A phenylalanine at the very end of a proline-rich tail is the most distinctive residue of this site on a bacterial cold shock domain-containing protein. The site also takes in neighboring strands and loops bearing both aromatic and charged side chains. The binder is a nanobody of 125 residues. All structures and effects on binding described here come from computation, and none has been measured.

Target sequence: MSAKARIRSWSNEQGFGYIEHPEHGDLLFDFEACDFNPEVGDEVVVEEIGKRYDGSLKAKRVSCPAKPRRGDKPPPPKIPF

Starting nanobody: QVQLQESGGGLVQAGGSLRLSCAASGRGFILLAMGWFRKAPGKEREFVAAINYVNDRIYYADSVKGRFAFSRDNAKNTVYLQMNSLKPEDTAVYYCVAKVISDEDLGTGKTENYWGQGTQVTVSS

The two are predicted to dock like this:
Amino acid sequence: MSAKARIRSWSNEQGFGYIEHPEHGDLLFDFEACDFNPEVGDEVVVEEIGKRYDGSLKAKRVSCPAKPRRGDKPPPPKIPF
Amino acid sequence: QVQLQESGGGLVQAGGSLRLSCAASGRGFILLAMGWFRKAPGKEREFVAAINYVNDRIYYADSVKGRFAFSRDNAKNTVYLQMNSLKPEDTAVYYCVAKVISDEDLGTGKTENYWGQGTQVTVSS
Repeated sequence: MSAKARIRSWSNEQGFGYIEHPEHGDLLFDFEACDFNPEVGDEVVVEEIGKRYDGSLKAKRVSCPAKPRRGDKPPPPKIPF
Repeated sequence: QVQLQESGGGLVQAGGSLRLSCAASGRGFILLAMGWFRKAPGKEREFVAAINYVNDRIYYADSVKGRFAFSRDNAKNTVYLQMNSLKPEDTAVYYCVAKVISDEDLGTGKTENYWGQGTQVTVSS
């Protein structure tokens, strides 16, 4: 059984997705958490976990060893609607 | 599935204040965002303010920055819009909106937006 985390879902339009993590289950993440351009199926390392205001976990920082680091700053935040 | 309960609208003179509230309730979903839009007669519905629950950022339309303050009560799944220095141009029906992802949709990432019934804010000269 693989112990690696993997991007389960991702939406460029909405700027968020979920990582299937072997220890934490599904972890919410957004574009700002990534130093790479995320795609479904990417094997990733969750570098930092935080709590959402409801006490659930999210991935605050995510890296992808197989992909080059994104040199750019994240896109400006968009309204969530 | 998701119910939004709005309150706090009314009639106020220019320069006055109002506080809007919106509580989200229901089961089997995760909140991704909550916010406010408004619709005035003869105008298209426009964004007012929102919070992105993924990154905790709060967003304001330029027309309300510095006058409106968005806040939330985490324990109650409730957001508030404190509206100060009101102008006649702020007269509109204000709608609460919530973006959710159902527990069943985490793998697909499909979201839905739910809208309240709206609350009237009228600012007289």

Residues are numbered sequentially along each chain, without an antibody numbering scheme. Each variant is built from, and compared with, the current lead, which at first is the starting nanobody.

## N113L in CDR3

The N113L variant, modelled with the target, seems no different as a binder. Leucine rests against the target's terminal F81 as asparagine does, and binder K99 gains a hydrogen bond to the backbone of target P80. Neither brings a clear advantage, and the lead is unchanged.

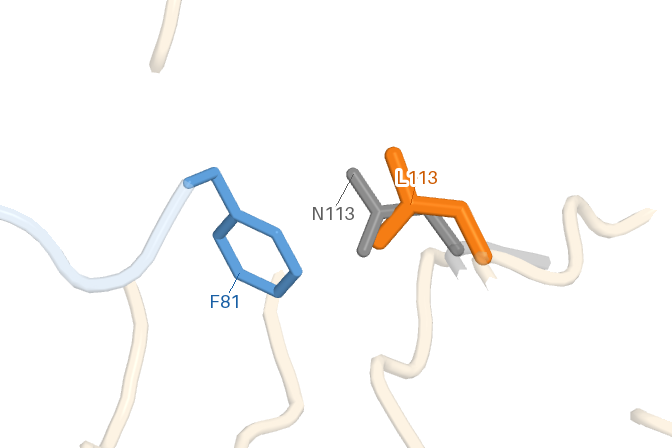
N113L beside target F81, with the old side chain in gray, the new one in orange and target residues in blue. These views use one predicted model apiece and draw its polar contacts as dashes; a bond that most other predictions lack is treated as absent in the text.

## N52A in CDR2

N52A is predicted to weaken the interaction. Asparagine lies against target P80, whereas the alanine variant cannot be placed reliably on the target. The shorter side chain may leave the proline less well supported, although this cannot be checked without a dependable structure. N52 stays.

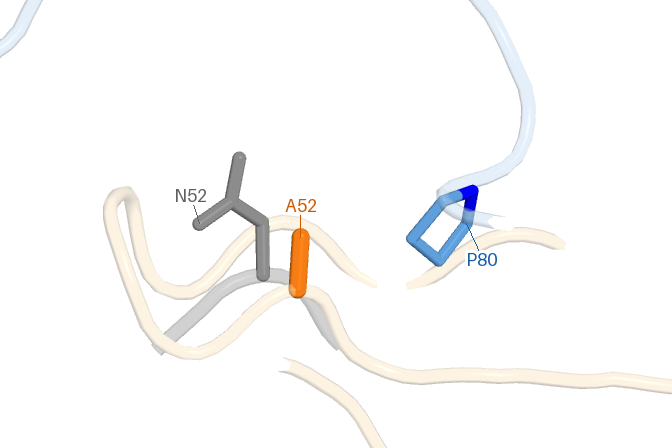
N52A beside target P80.

## L31E + G107K in CDR1 and CDR3

L31E + G107K is a predicted regression from the current lead. Position 31 loses its backbone hydrogen bond to target R52, and the glutamate only grazes R52 and target Y53. Lysine, replacing a glycine that makes little contact, brings a positive charge against target R8, while binder L106 loses contact with target D26. Either mutation could be responsible, and neither is kept.

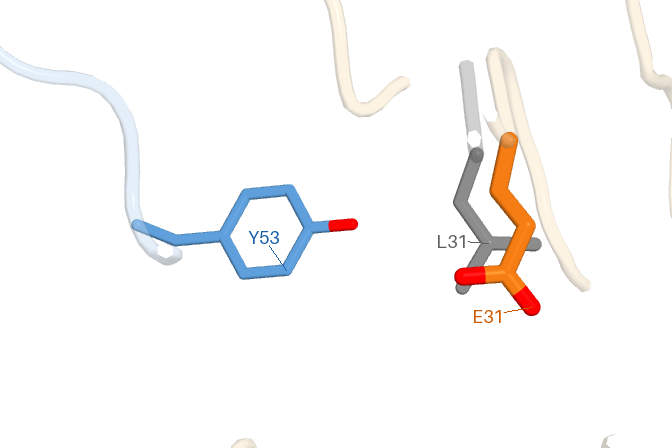
L31E beside target Y53.

## N113R in CDR3

For N113R, the prediction is little change in binding. Arginine makes only marginal contact with target F81, and binder K99 again bonds to the backbone of target P80. Since asparagine, leucine and arginine fare alike, this position appears tolerant. The lead retains asparagine.

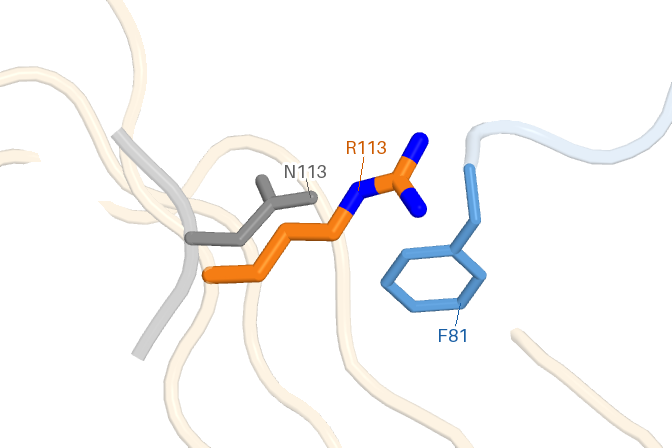
N113R beside target F81.

## V54D in CDR2

V54D is computed to be strongly unfavorable for binding. Valine sits against target L28 and D30, with its backbone hydrogen-bonded to target K58, but the aspartate variant yields no trustworthy binding arrangement. A carboxylate here would face both a hydrophobic leucine and another negative charge, a plausible reason for the loss. It is discarded.

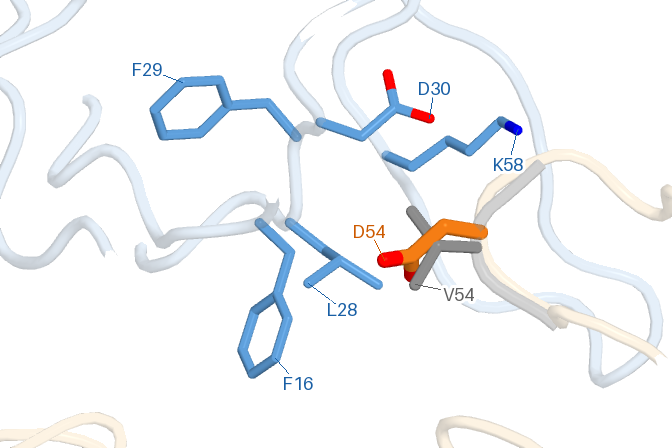
V54D laid onto the earlier design's pose, with target F16, L28, F29, D30 and K58.

## L106N in CDR3

With L106N, the modelled binder underperforms the current lead. Leucine contacts target Y18 and D26 and forms a backbone hydrogen bond to target S9, whereas asparagine keeps only Y18. A new salt bridge from binder D56 to target K58 and a contact from binder I101 to target F16 do not compensate. Leucine, which stays, probably helps seat this part of the loop.

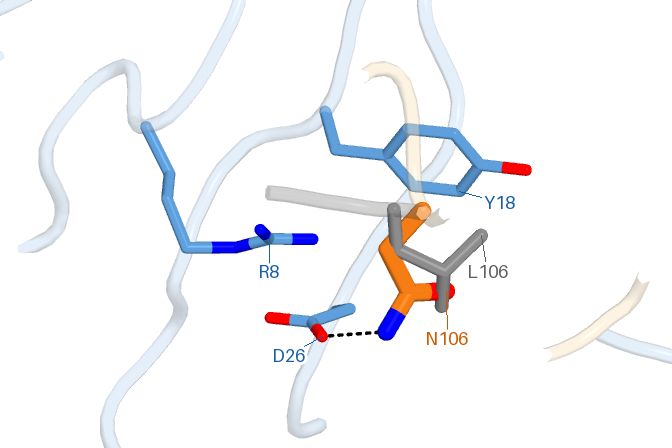
L106N with target R8, Y18 and D26.

## V54I in CDR2

The V54I variant appears in the modelled complex to be a stronger binder. Isoleucine preserves the contacts with target L28 and D30 and the backbone bond to K58, and also meets target F16. Its extra carbon presumably fills this largely hydrophobic space more completely. The variant becomes the current lead.

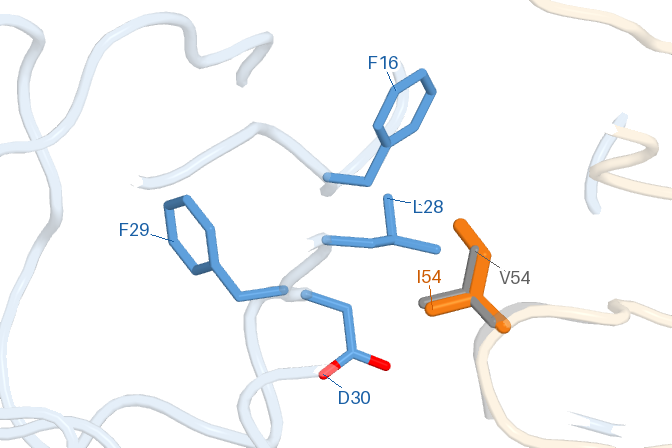
V54I with target F16, L28, F29 and D30.

## S102D + G107V in CDR3

S102D + G107V is expected to weaken the interaction. Neither serine nor aspartate at 102 makes a lasting contact, and valine at 107 merely brushes target S9. Binder L106 again loses target D26, which hints that replacing glycine disturbs the loop, though the two mutations are not separated. Both are dropped.

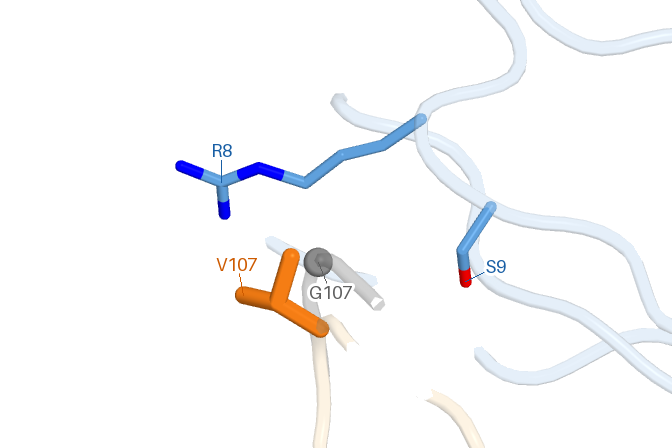
G107V with target R8 and S9.

## G107E in CDR3

G107E ranks as a step back in predicted binding. Where glycine hardly reaches target R8, glutamate lies against it and forms a salt bridge, yet binder L106 once more loses target D26. Positive, hydrophobic and negative replacements all share that loss. The likely inference is that glycine permits a loop shape worth more than the added charge pair, and it is retained.

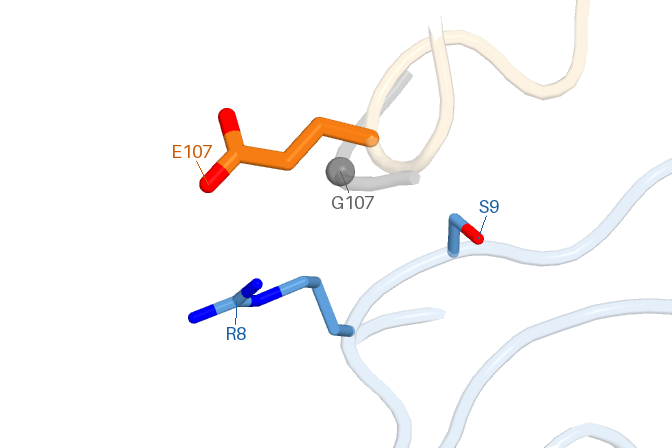
G107E with target R8 and S9.

## L31V in CDR1

L31V is predicted to give worse binding. The backbone hydrogen bond to target R52 survives, but the contact that leucine makes with target Y53 in the current lead disappears. Valine seems too short to cover the ring, so L31 stays.

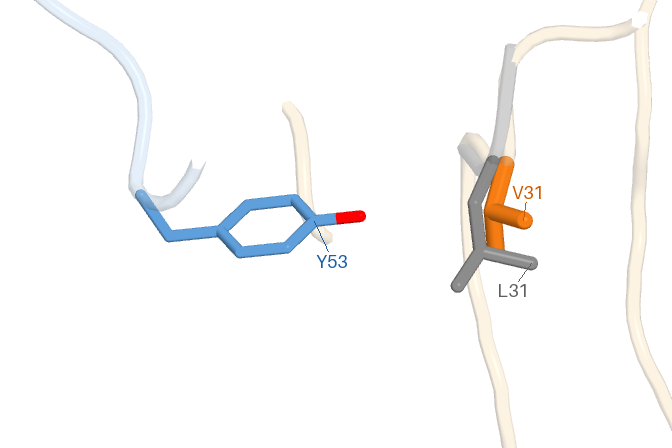
L31V beside target Y53.

## I54V + Y59P in CDR2

I54V + Y59P is unfavorable for computed binding. Valine here keeps the same partners as isoleucine, including target F16, so that contact alone cannot explain isoleucine's earlier advantage. Tyrosine at 59 spans the target's tail from P77 to P80, while proline reaches only K78 and I79. The reduced coverage may be costly, but the reversion at 54 could also account for the result. Neither is adopted.

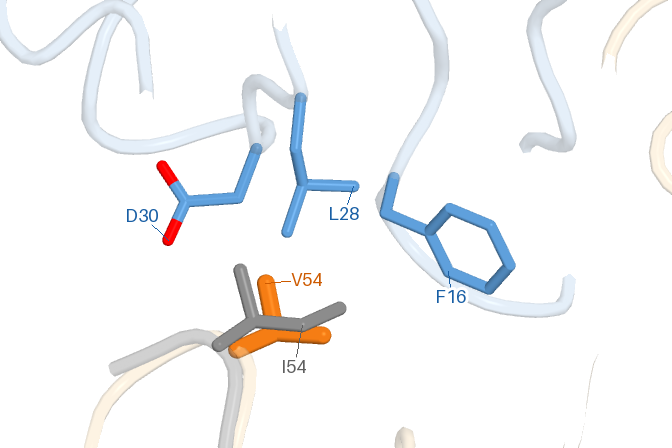
I54V with target F16, L28 and D30.

## N55G + K99L in CDR2 and CDR3

With N55G + K99L, the binder is predicted to fall far below the current lead. In the lead, N55 only skirts target D30, E32 and K58, while K99 hydrogen-bonds to target Q14 and lies against F81. The variant has no reliable bound structure. Leucine cannot supply lysine's polar bond, and glycine may loosen CDR2, but their shares are unknown. The pair is rejected.

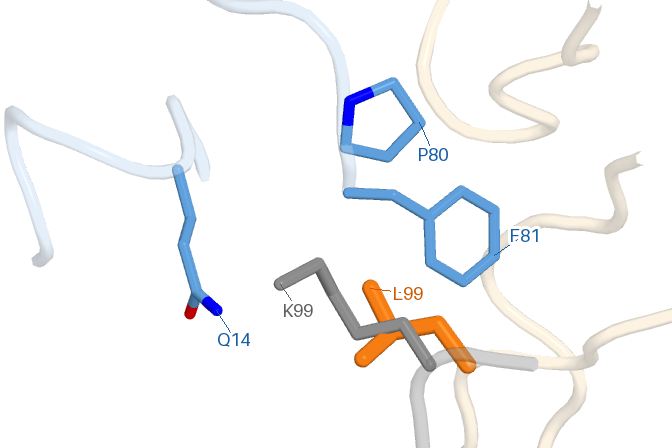
K99L with target Q14, P80 and F81.

## G109L + T111I in CDR3

The G109L + T111I variant, as modelled, is seemingly a stronger binder. Glycine at 109 scarcely meets the target, whereas leucine settles against its S9, W10, F16 and Y18. Isoleucine at 111 keeps threonine's contact with target F16 and adds Q14, and binder K99 gains a bond to the backbone of target P80. Covering this aromatic surface with hydrophobic side chains plausibly explains the joint gain. Both mutations enter the lead.

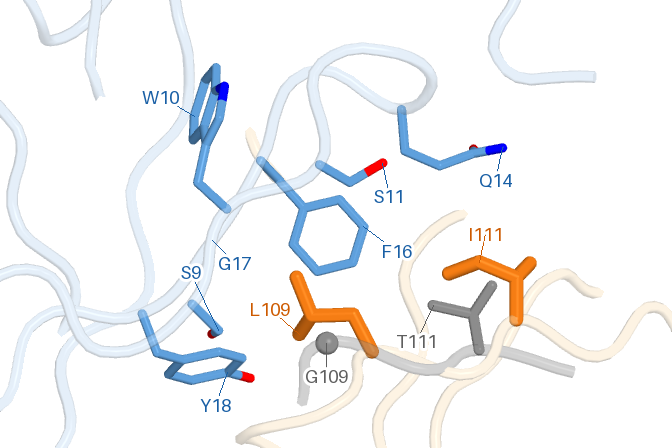
G109L + T111I with target S9, W10, S11, Q14, F16, G17 and Y18.

## G35R + V97I in CDR1 and CDR3

G35R + V97I is computed to weaken the interaction. Arginine, like glycine, makes only glancing contact with the tail, and isoleucine loses valine's contact with target F81. Binder A33 and N52 also lose target P80, and binder A50 loses F81. The added bulk appears to displace the tail from its pocket, and neither mutation is carried forward.

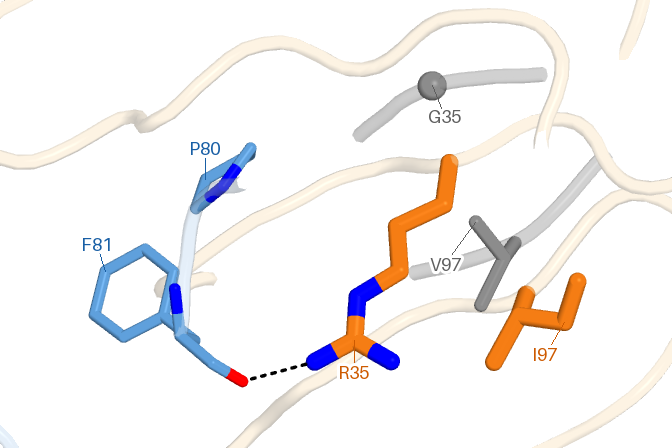
G35R + V97I with target P80 and F81.

## I54D + R57M in CDR2

I54D + R57M is a large predicted regression. Aspartate keeps target F16 and the backbone bond to K58 and gains a salt bridge to target R52, but it leaves L28 and sits close to the like-charged D30. Methionine retains target P77 while giving up arginine's salt bridge to target E32. Binder I101 and L109 also lose target F16. The result agrees with V54D, although R57M may contribute, and the lead stands.

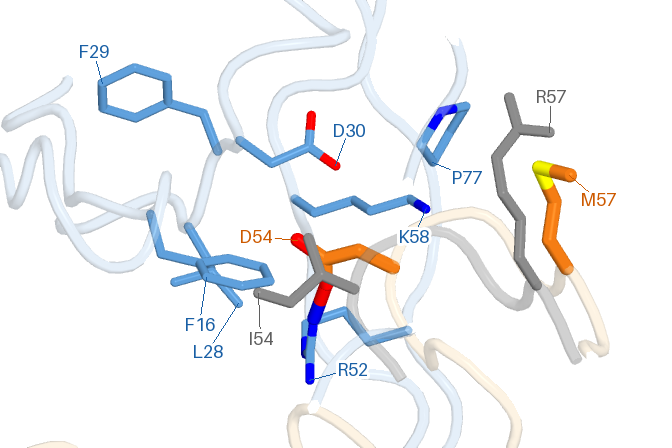
I54D + R57M with target F16, L28, F29, D30, R52, K58 and P77.

## A33Y + A98I in CDR1 and CDR3

For A33Y + A98I, the expectation is worse binding. Tyrosine contacts target P80 and F81 as alanine does, and position 98 remains peripheral to F81. However, binder A50 loses both tail residues and N52 loses P80, despite gains elsewhere such as a hydrogen bond from binder N55 to target E32. Crowding around the tail is again the likely cause, and both alanines stay.

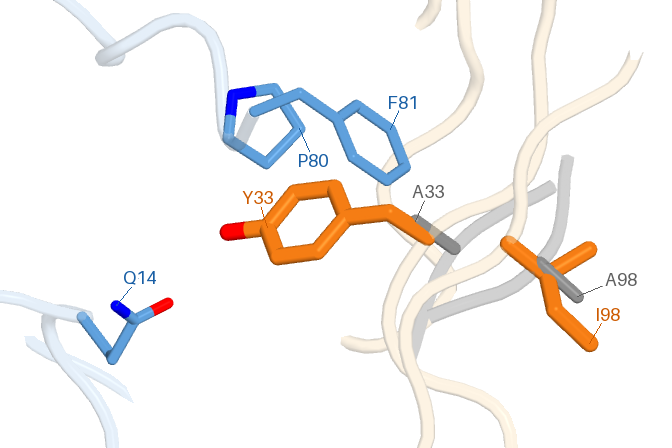
A33Y + A98I with target Q14, P80 and F81.

## Y53H in CDR2

Y53H is predicted to be favorable for binding. The binder's histidine lies against the target's own Y53, as its tyrosine does. Binder R72 now joins that contact, N55 bonds to target E32, and Y59 bonds to the backbone of target K78, while L31 loses a backbone bond to target Y53. The smaller ring may let CDR2 settle better, though the direct contact does not explain the gain. This variant becomes the current lead.

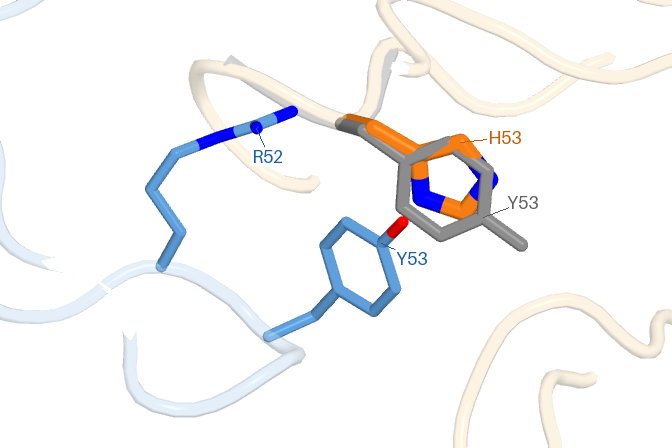
Y53H with target R52 and Y53.

## I54Q in CDR2

With I54Q, the binder underperforms the current lead in the prediction. Glutamine keeps target L28 and the backbone bond to K58 and adds a hydrogen bond to target R52, but loses F16 and D30. Binder I101 also loses target F16. As with aspartate, a polar link to R52 seems a poor exchange for hydrophobic packing, so isoleucine remains.

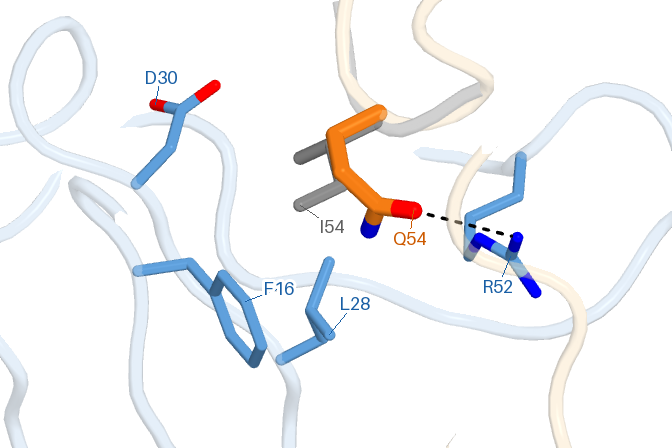
I54Q with target F16, L28, D30 and R52.

## L109G in CDR3

The L109G variant, modelled with the target, appears to be a weaker binder. Leucine's contacts with target S9, W10, F16 and Y18 shrink to a faint touch on S9. Because I111 is still present, this reversion shows that L109 contributes to predicted binding in its own right, while the separate value of T111I remains unknown. Leucine is kept.

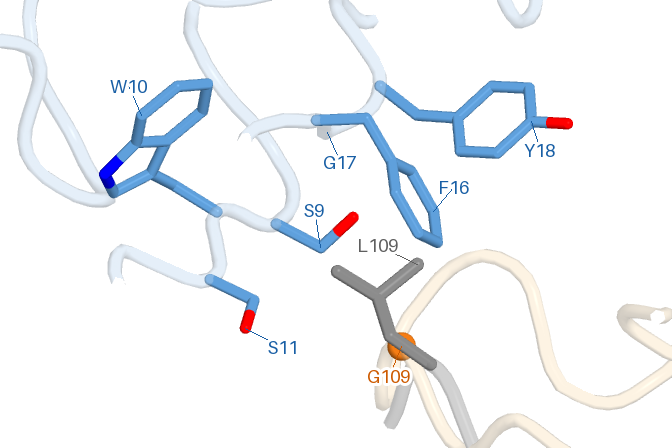
L109G with target S9, W10, S11, F16, G17 and Y18.

## What the target asks of a binder

The best design overall carries Y53H + V54I + G109L + T111I. Its interface is modelled with confidence, and its predicted binding is far better than that of the starting nanobody.

Final nanobody: QVQLQESGGGLVQAGGSLRLSCAASGRGFILLAMGWFRKAPGKEREFVAAINHINDRIYYADSVKGRFAFSRDNAKNTVYLQMNSLKPEDTAVYYCVAKVISDEDLGTLKIENYWGQGTQVTVSS

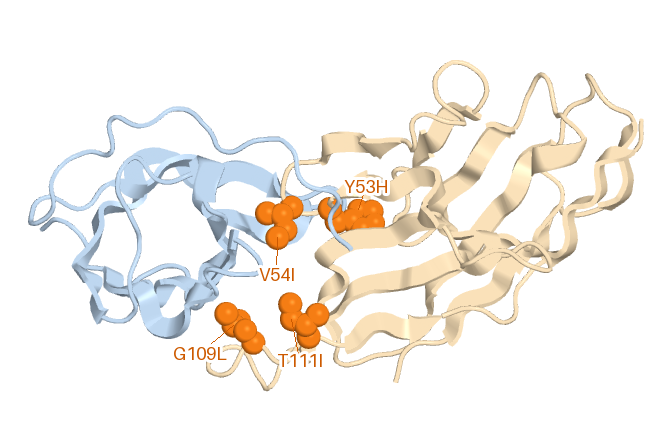
The whole final complex, with the target in pale blue, the binder in pale orange and the side chains that differ from the start as orange spheres.

The predictions favor hydrophobic cover for the target's strands. Binder L106 and L109 suit the surface around target Y18, W10 and F16, supported by I101 and I111. Isoleucine is the best residue tried at binder position 54, against target F16, L28 and D30, where glutamine fares worse and aspartate far worse. Around target Y53, they favor leucine at binder position 31 and histidine at 53.

At the target's tail, the predictions favor preserving the pocket formed by binder A33, F37, A50, N52 and V97 around P80 and F81, and avoiding added bulk there. Binder Y59 along the tail, K99 near target Q14 and R57 opposite target E32 also seem worth keeping, although each is changed only alongside another mutation. Position 113 tolerates varied side chains, whereas 107 is best left as glycine. No variant that adds a salt bridge improves predicted binding, and the models argue against acquiring one at the expense of close packing or loop shape.